Side-chain replacements in a nanobody directed at a DUF1579 domain-containing protein

The nanobody covered a patch of strands and adjoining loops on a DUF1579 domain-containing protein from a Gammaproteobacteria bacterium. This surface combined hydrophobic side chains and loop prolines with a few charged residues. All structures and changes in binding were predicted by a computational model, and none was measured.

Target sequence: MNNTRKLILSCVVIMFCAPAFAEQTEFPYGEKRPCMQDPLAEFGRYIGEWDIADSTLSPDGKQWVPGAGGKWNFVCIGNGIAIQDFWLPNDGKIGTNLRTYNEQAKQWDIAWTITGMSGFAHILARKEADGNIVMHYKSPIPEPARRITFFPPTAKGWDWKLEISSDAGENWIEVYRITATPTK

Starting nanobody sequence: QVQLQESGGGLVQAGGSLKLSCTASGLLFRLFLMGWFRQIARKKREFVASIRSGGGKTNYLDSVKGRFIISRDDAKNTLYLQMNSLKPEDTAVYYCAAQRYFFPIGLSEDADYWGQGTQVTVSS

Co-folded model of the target and the binder:
């Protein structure tokens, strides 16, 4: 690469645009189509890049406090082995779930970890008749009880909520919510 | 603002009993994991007992199990610690702690809210 000789390679620079097109391809761990077929499509419908608006219920339960937001990205791993997501909030934490479908149990087995956590949490999830995916912890068992709901996507995006229960699941209180919109 | 206020500390002879109270405000008390820690002079704060929201399940430091009883009254937003058969080694500042929800660990030194502490002194 010599400054006096770069002009001769100007037509070659046009031909080398192919590397830029290669970098615009799908994620390097396989194609997404296998994750868009049932049963994997249950979470496969969230594959993509999402801008996040979040909020938390104040300790006294009287108001919703906006969070910092962030990015949440979902990808198909290994041509249908799993769906993995990357939680990238603007507060500097990084989280991930590896979501695998258990054909025998007809439910999802999910491993979750995040910045500051030792090990991972095992989460179970099922799609309900209304199209919601409801998740709960197998281990460790949270206190108070926790329940997560993914709402079905629309063209505008999707919603998500975290609920807690102090009475063994008889009553649930929503304490954290997310609205996801397509990044592009 | 969340506030936790301890009371009921004092001086007691070995073998005696005390009941600590912690009154909470500014939070939905029934949704919180509540507990007690203590700090013995010149040592790190140590877990004493916790009581889960809703279910009433309790957890105790081994050295106090059978002698201390944690309880809560969600209608009064109040946490209690009944301390029986007190020993000089129980002398400490006792702190009330609240954690909105735990994950992945139960009540810890990183709990969300703390009281100012109440002194318990057990004389021989």
């Amino acid at each position: 690469m010599n400054n006096t000789r770069k002009l001769i390679l100007s037509c070659v620079v046009i031909m080398f645009c192919a590397p830029a097109f290669a970098e615009q391809t799908e994620f390097p761990y396989g194609e997404k189509r296998p994750c868009m077929q049932d049963p994997l499509a249950e979470f496969g419908r969230y594959i993509g890049e999402w801008d996040i608006a979040d909020s938390t219920l104040s300790p006294d339960g009287k108001q919703w406090v906006p969070g910092a937001g962030g990015k949440w990205n979902f990808v198909c791993i290994g041509n249908g082995i799993a769906i993995q997501d990357f939680w990238l909030p603007n507060d500097g934490k990084i989280g991930t779930n590896l979501r695998t479908y258990n054909e025998q149990a007809k439910q999802w087995d999910i491993a979750w970890t995040i910045t500051g956590m030792s090990g991972f949490a095992h989460i179970l999830a099922r799609k309900e008749a209304d199209g919601n995916i409801v998740m709960h912890y197998k281990s460790p068992i949270p206190e108070p009880a926790r329940r997560i709901t993914f709402f079905p996507p629309t063209a505008k995006g999707w919603d998500w909520k975290l609920e807690i229960s102090s009475d063994a699941g008889e009553n649930w209180i929503e304490v954290y919510r997310i609205t996801a919109t397509p990044t592009k | 603002q969340v506030q936790l206020q301890e009371s009921g500390g004092g001086l007691v002879q070995a073998g005696g009993s005390l009941k600590l109270s912690c009154t909470a405000s500014g939070l939905l008390f029934r949704l919180f994991l509540m507990g007690w820690f203590r700090q013995i002079a010149r040592k790190k704060r140590e877990f004493v007992a916790s009581i889960r929201s809703g279910g009433g399940k309790t957890n105790y430091l081994d050295s106090v199990k059978g002698r201390f009883i944690i309880s809560r009254d969600d209608a009064k937003n109040t946490l209690y610690l009944q301390m029986n058969s007190l020993k000089p080694e129980d002398t400490a500042v006792y702190y009330c702690a609240a954690q909105r929800y735990f994950f992945p660990i139960g009540l810890s030194e990183d709990a969300d809210y703390w009281g100012q502490g109440t002194q318990v002194t057990v004389s021989s």

Residues were numbered sequentially along each chain, without an antibody numbering scheme. Each design was made from, and compared with, the best one so far, termed the incumbent.

Design 1. Per the model, p.Leu27Ala in CDR1 moved binding downward. Binder Leu27 had rested against target Pro59, whereas alanine only grazed Pro59 and Asp60. The methyl group was probably too short to cover the nonpolar proline ring. The starting nanobody remained the incumbent.

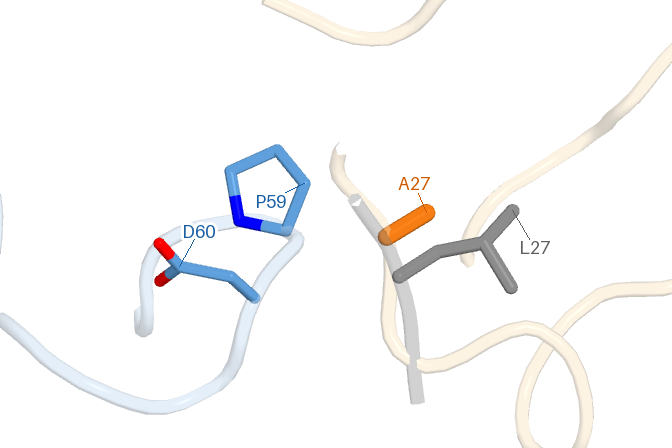
Binder p.Leu27Ala beside target Pro59 and Asp60, with the old side chain in gray, the new one in orange and target residues in blue. Here and below, any dashes link polar atoms that lie close in one sampled model; some don't hold up in repeat predictions, and the text doesn't count them.

Design 2. The predicted effect of p.Leu28Phe in CDR1 was strongly detrimental. Like leucine, phenylalanine formed a main-chain hydrogen bond with target Pro59 and lay against Asp60, but it lost Gly61. In CDR3, binder Phe103 also lost target Trp112, Ala121 and Tyr137, suggesting that the bulky ring disturbed the fit across the interface. The replacement was discarded.

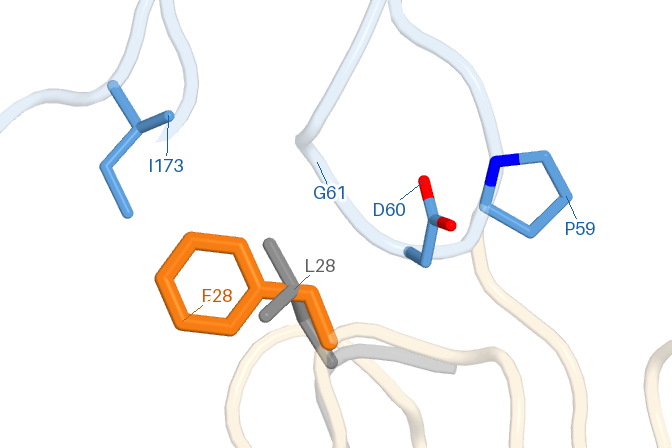
Binder p.Leu28Phe with target Pro59, Asp60, Gly61 and Ile173.

Design 3. Predicted binding after p.Gly26Thr in CDR1 was greatly reduced. Both glycine and threonine made only marginal contact with target Pro59 and Asp60. Binder Phe103 gained a backbone hydrogen bond to target Arg146, and binder Pro104 gained contact with target Trp112. These contacts did not explain the decline, and the incumbent stood.

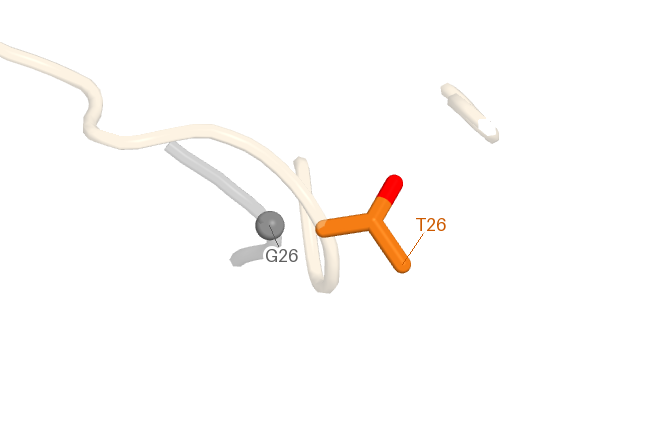
Binder p.Gly26Thr, with no target residue near enough to be drawn.

Design 4. With p.Gly26Leu, modelled binding worsened sharply. Glycine had sat at the fringe of target Pro59 and Asp60, but the leucine variant could not be placed reliably on the target, so no contact could be blamed. Gly26 was retained.

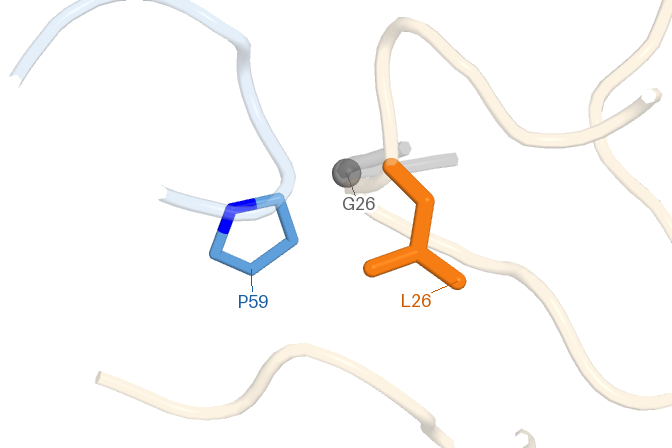
Binder p.Gly26Leu near target Pro59.

Design 5. Carrying p.Gly55Val in CDR2 and p.Phe103Val in CDR3, the nanobody was predicted to bind more weakly than the incumbent. Binder Phe103 had nestled among target Trp112, Met117, Ala121, Tyr137, Pro140 and Arg146, whereas valine merely brushed Arg146. Binder Val55 skimmed target Ser166 and Asp167, where glycine had made no stable contact. The pose shifted, binder Tyr101 gained a backbone hydrogen bond to target Arg146, and binder Leu28 lost target Gly61. Vacating the Phe103 site was a plausible cause, although it was not tested alone. Neither replacement was kept.

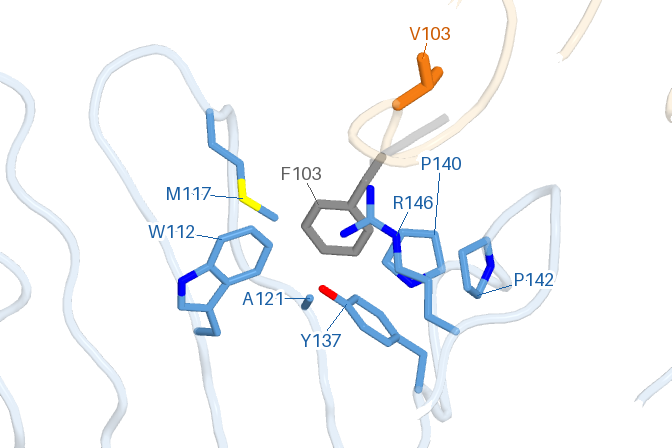
Binder p.Phe103Val with target Trp112, Met117, Ala121, Tyr137, Pro140, Pro142 and Arg146.

Design 6. According to the model, p.Ser53Asn in CDR2 together with p.Phe103Gln lowered binding. Binder Asn53 settled against target Pro144, which serine had only grazed along with Glu143 and Ser166. Glutamine at 103, like valine, kept just a faint contact with target Arg146, and binder Leu28 again lost target Gly61. Both paired designs were consistent with this largely nonpolar site preferring an aromatic ring. The incumbent was unchanged.

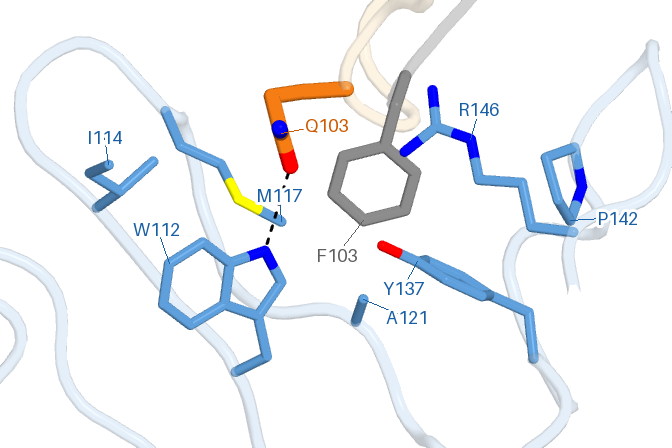
Binder p.Phe103Gln with target Trp112, Ile114, Met117, Ala121, Tyr137, Pro142 and Arg146.

Design 7. The computed effect of p.Arg100Phe in CDR3 was roughly neutral. Binder Arg100 had hydrogen-bonded to the backbone of target Leu57, while phenylalanine instead lay against Leu57, Ile164 and Val175. Hydrophobic contact apparently compensated for the lost bond. Arg100 stayed in the incumbent.

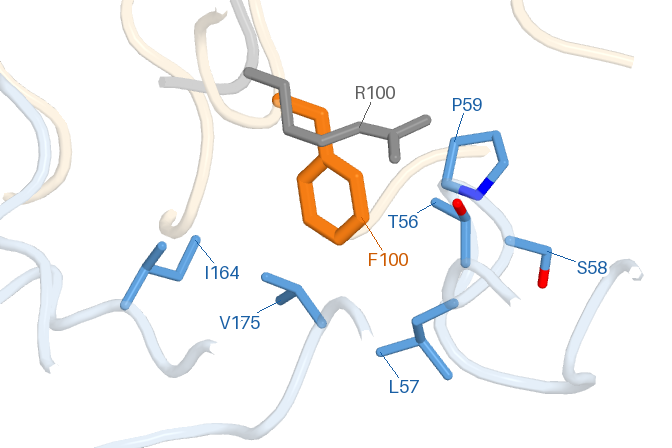
Binder p.Arg100Phe with target Thr56, Leu57, Ser58, Pro59, Ile164 and Val175.

Design 8. After p.Leu28His in CDR1 and p.Phe102Glu in CDR3, predicted binding fell steeply. Binder Leu28 had engaged target Pro59 to Gly61, and binder Phe102 had leaned on target Glu143. No dependable pose emerged. A carboxylate near Glu143 might have been repelled, but its effect could not be separated from that of histidine. Both replacements were dropped.

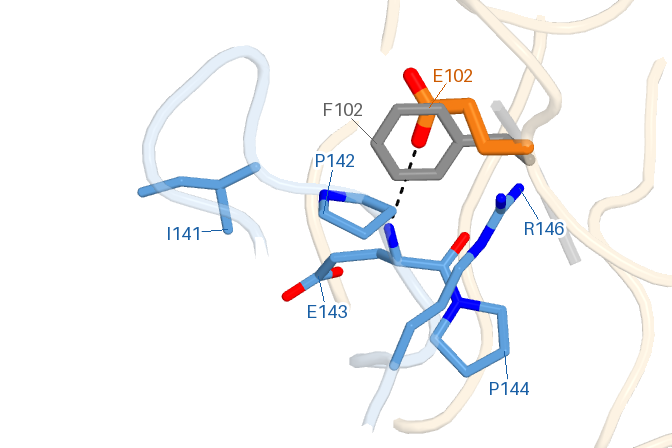
Binder p.Phe102Glu with target Ile141, Pro142, Glu143, Pro144 and Arg146.

Design 9. With p.Pro104Phe and p.Tyr113Arg, both in CDR3, modelled binding deteriorated markedly. Binder Pro104 had contacted target Met117 and Pro140, and binder Tyr113 had helped cover target Pro59. The new pose was too uncertain to interpret. Removing the proline's restraint on the loop, or the aromatic face beside Pro59, could each have contributed. Neither replacement was adopted.

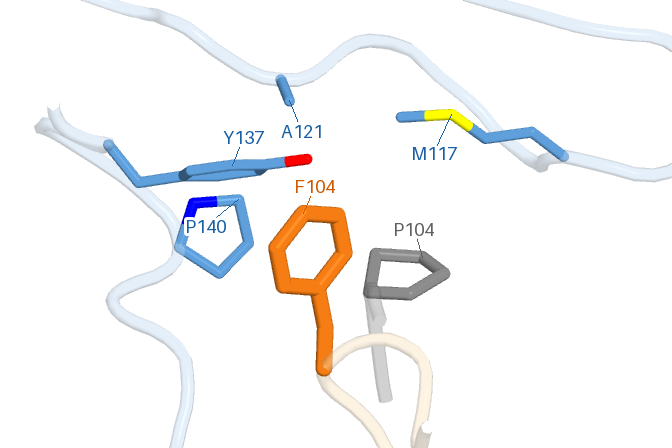
Binder p.Pro104Phe with target Met117, Ala121, Tyr137 and Pro140.

Design 10. Bearing p.Gly26Arg and p.Leu28Val, the nanobody was expected to bind about as well as the incumbent. Binder Arg26, like glycine, scarcely touched target Pro59 and Asp60. Binder Val28 preserved the main-chain bond to Pro59 and the Asp60 contact but lost Gly61. Elsewhere, binder Arg100 gained a hydrogen bond to the backbone of target Ser58, and Phe103 and Pro104 gained the same contacts as in design 3. Glycine was therefore not indispensable at 26, at least alongside Val28. The pair was not carried forward.

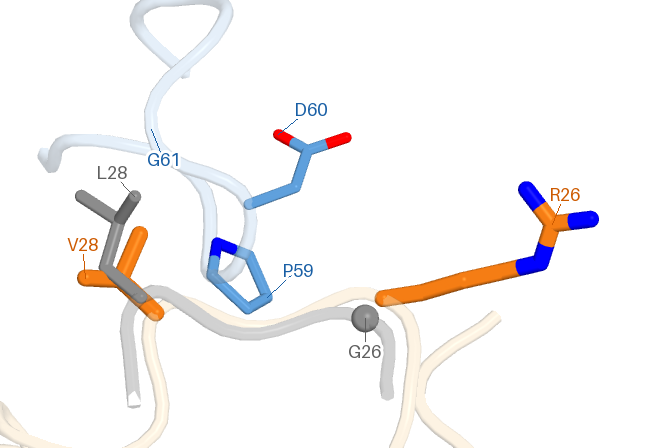
Binder p.Gly26Arg and p.Leu28Val beside target Pro59, Asp60 and Gly61.

Design 11. In the model, p.Gln99Glu with p.Ile105Phe, both in CDR3, moved binding upward. Neither residue at binder position 99 had lasting contact with the target, nor had Ile105. Phe105, however, reached target Lys93, Ile114, Gly116 and Met117, where a flat ring could cover hydrophobic groups and the aliphatic stem of the lysine. Binder Pro104 gained target Trp112, while binder Phe103 lost target Ala121. The added packing offered a likely explanation, though a contribution from Glu99 was not excluded. This design became the incumbent, with both replacements.

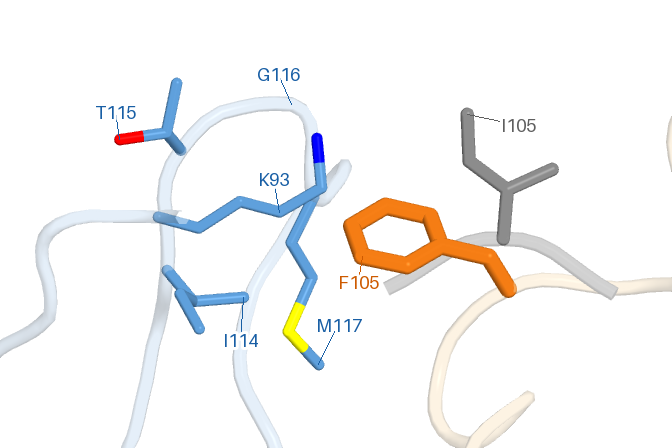
Binder p.Ile105Phe with target Lys93, Ile114, Thr115, Gly116 and Met117, the old binder superimposed on the new pose.

Design 12. The predicted effect of p.Gly26Leu combined with p.Phe32Tyr in CDR1 was highly unfavorable. Binder Phe32 had packed against target Pro59, with Gly26 at the periphery, and the variant yielded no credible pose. Because Leu26 alone had behaved similarly in design 4, little could be inferred about tyrosine. Design 11 remained the incumbent.

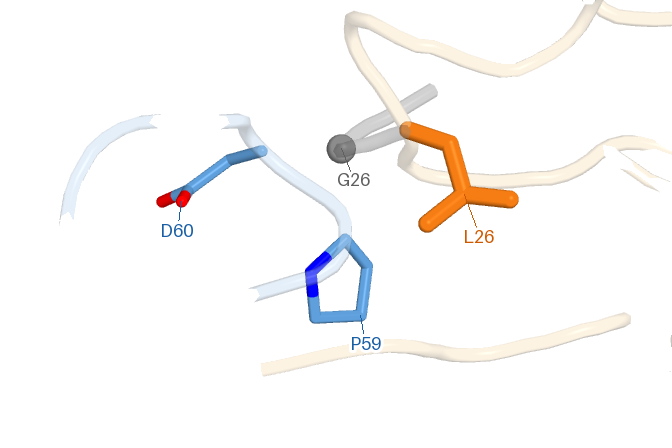
Binder p.Gly26Leu near target Pro59 and Asp60.

Design 13. Computed binding after p.Leu28Gln and p.Leu31Val in CDR1 was reduced. Binder Gln28 retained all of leucine's contacts, whereas Val31 kept target Ile164 but no longer reached Ile173. Binder Arg100 gained contact with target Ile164, and binder Tyr101 and Phe102 gained backbone hydrogen bonds to target Arg146. The shorter side chain at 31 or the greater polarity at 28 may have outweighed these additions. Both replacements were set aside.

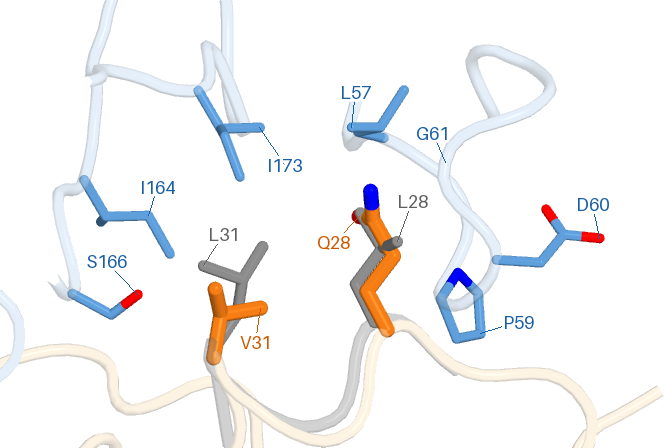
Binder p.Leu28Gln and p.Leu31Val with target Leu57, Pro59, Asp60, Gly61, Ile164, Ser166 and Ile173.

Design 14. With p.Lys57Ser in CDR2, predicted binding improved. In the incumbent, binder Lys57 had bonded to target Glu143 through its backbone. Serine preserved that hydrogen bond and added another from its side chain. A short, well-placed hydroxyl apparently suited the glutamate better than a long, flexible lysine, despite the lysine's complementary charge. This design became the incumbent.

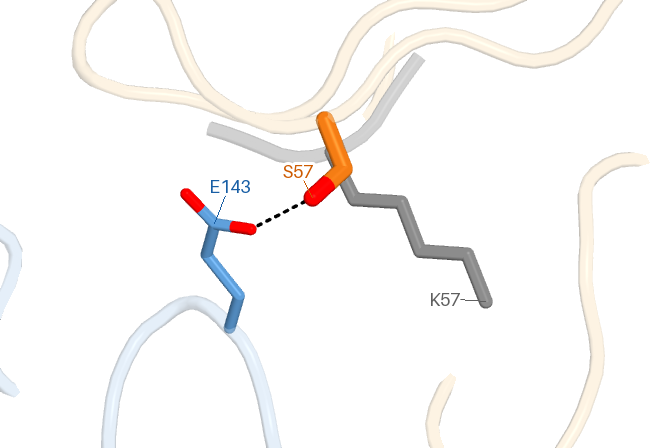
Binder p.Lys57Ser with target Glu143.

Design 15. Carrying p.Arg100Ser, the nanobody was predicted to be a weaker binder than the incumbent. Serine lost the hydrogen bond to the backbone of target Leu57 and made no persistent contact. The pose shifted, and binder Tyr101 took over that bond, gained a backbone bond to target Arg146 and contacted Ile164. Binder Phe103 meanwhile lost target Trp112, Tyr137 and Pro140. Together with design 7, this suggested that position 100 needed a side chain large enough to reach the target. The replacement was rejected.

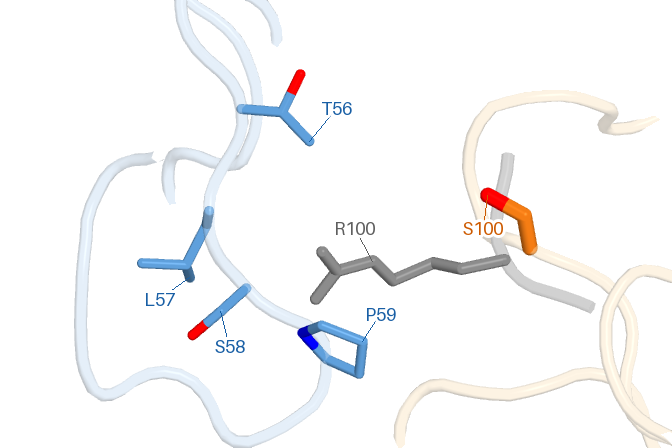
Binder p.Arg100Ser with target Thr56, Leu57, Ser58 and Pro59.

Design 14 was the best overall, combining p.Lys57Ser, p.Gln99Glu and p.Ile105Phe. It was predicted to bind much better than the starting nanobody, with moderate confidence in the modelled interface.

Final nanobody sequence: QVQLQESGGGLVQAGGSLKLSCTASGLLFRLFLMGWFRQIARKKREFVASIRSGGGSTNYLDSVKGRFIISRDDAKNTLYLQMNSLKPEDTAVYYCAAERYFFPFGLSEDADYWGQGTQVTVSS

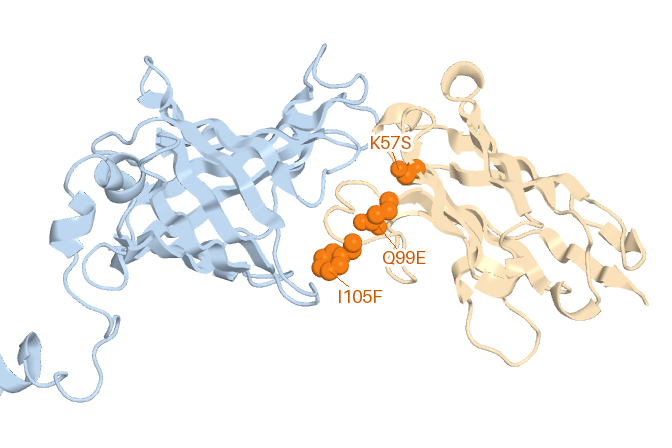
The final complex, with the target in pale blue, the binder in pale orange and side chains differing from the start as orange spheres.

The predictions favored nonpolar cover for target Pro59, supplied by binder Val2, Leu27, Phe32 and Tyr113, together with a main-chain hydrogen bond from an aliphatic residue at 28. Binder Leu31 spanned target Ile164 and Ile173. In CDR3, the preferred designs placed aromatic Phe103 against target Trp112, Tyr137, Pro140 and Arg146, and Phe105 against target Lys93, Ile114, Gly116 and Met117, with Pro104 between them. Binder position 100 accepted arginine or phenylalanine, and target Glu143 was best served by a serine hydroxyl at binder position 57, with Arg52 and Phe102 packed alongside.

The predictions disfavored shortening binder residues 27 or 100, phenylalanine at 28, and threonine or leucine at 26. On the weaker evidence of paired replacements, they also argued against valine or glutamine at 103, valine at 31, histidine or glutamine at 28, glutamate at 102, phenylalanine at 104 and arginine at 113.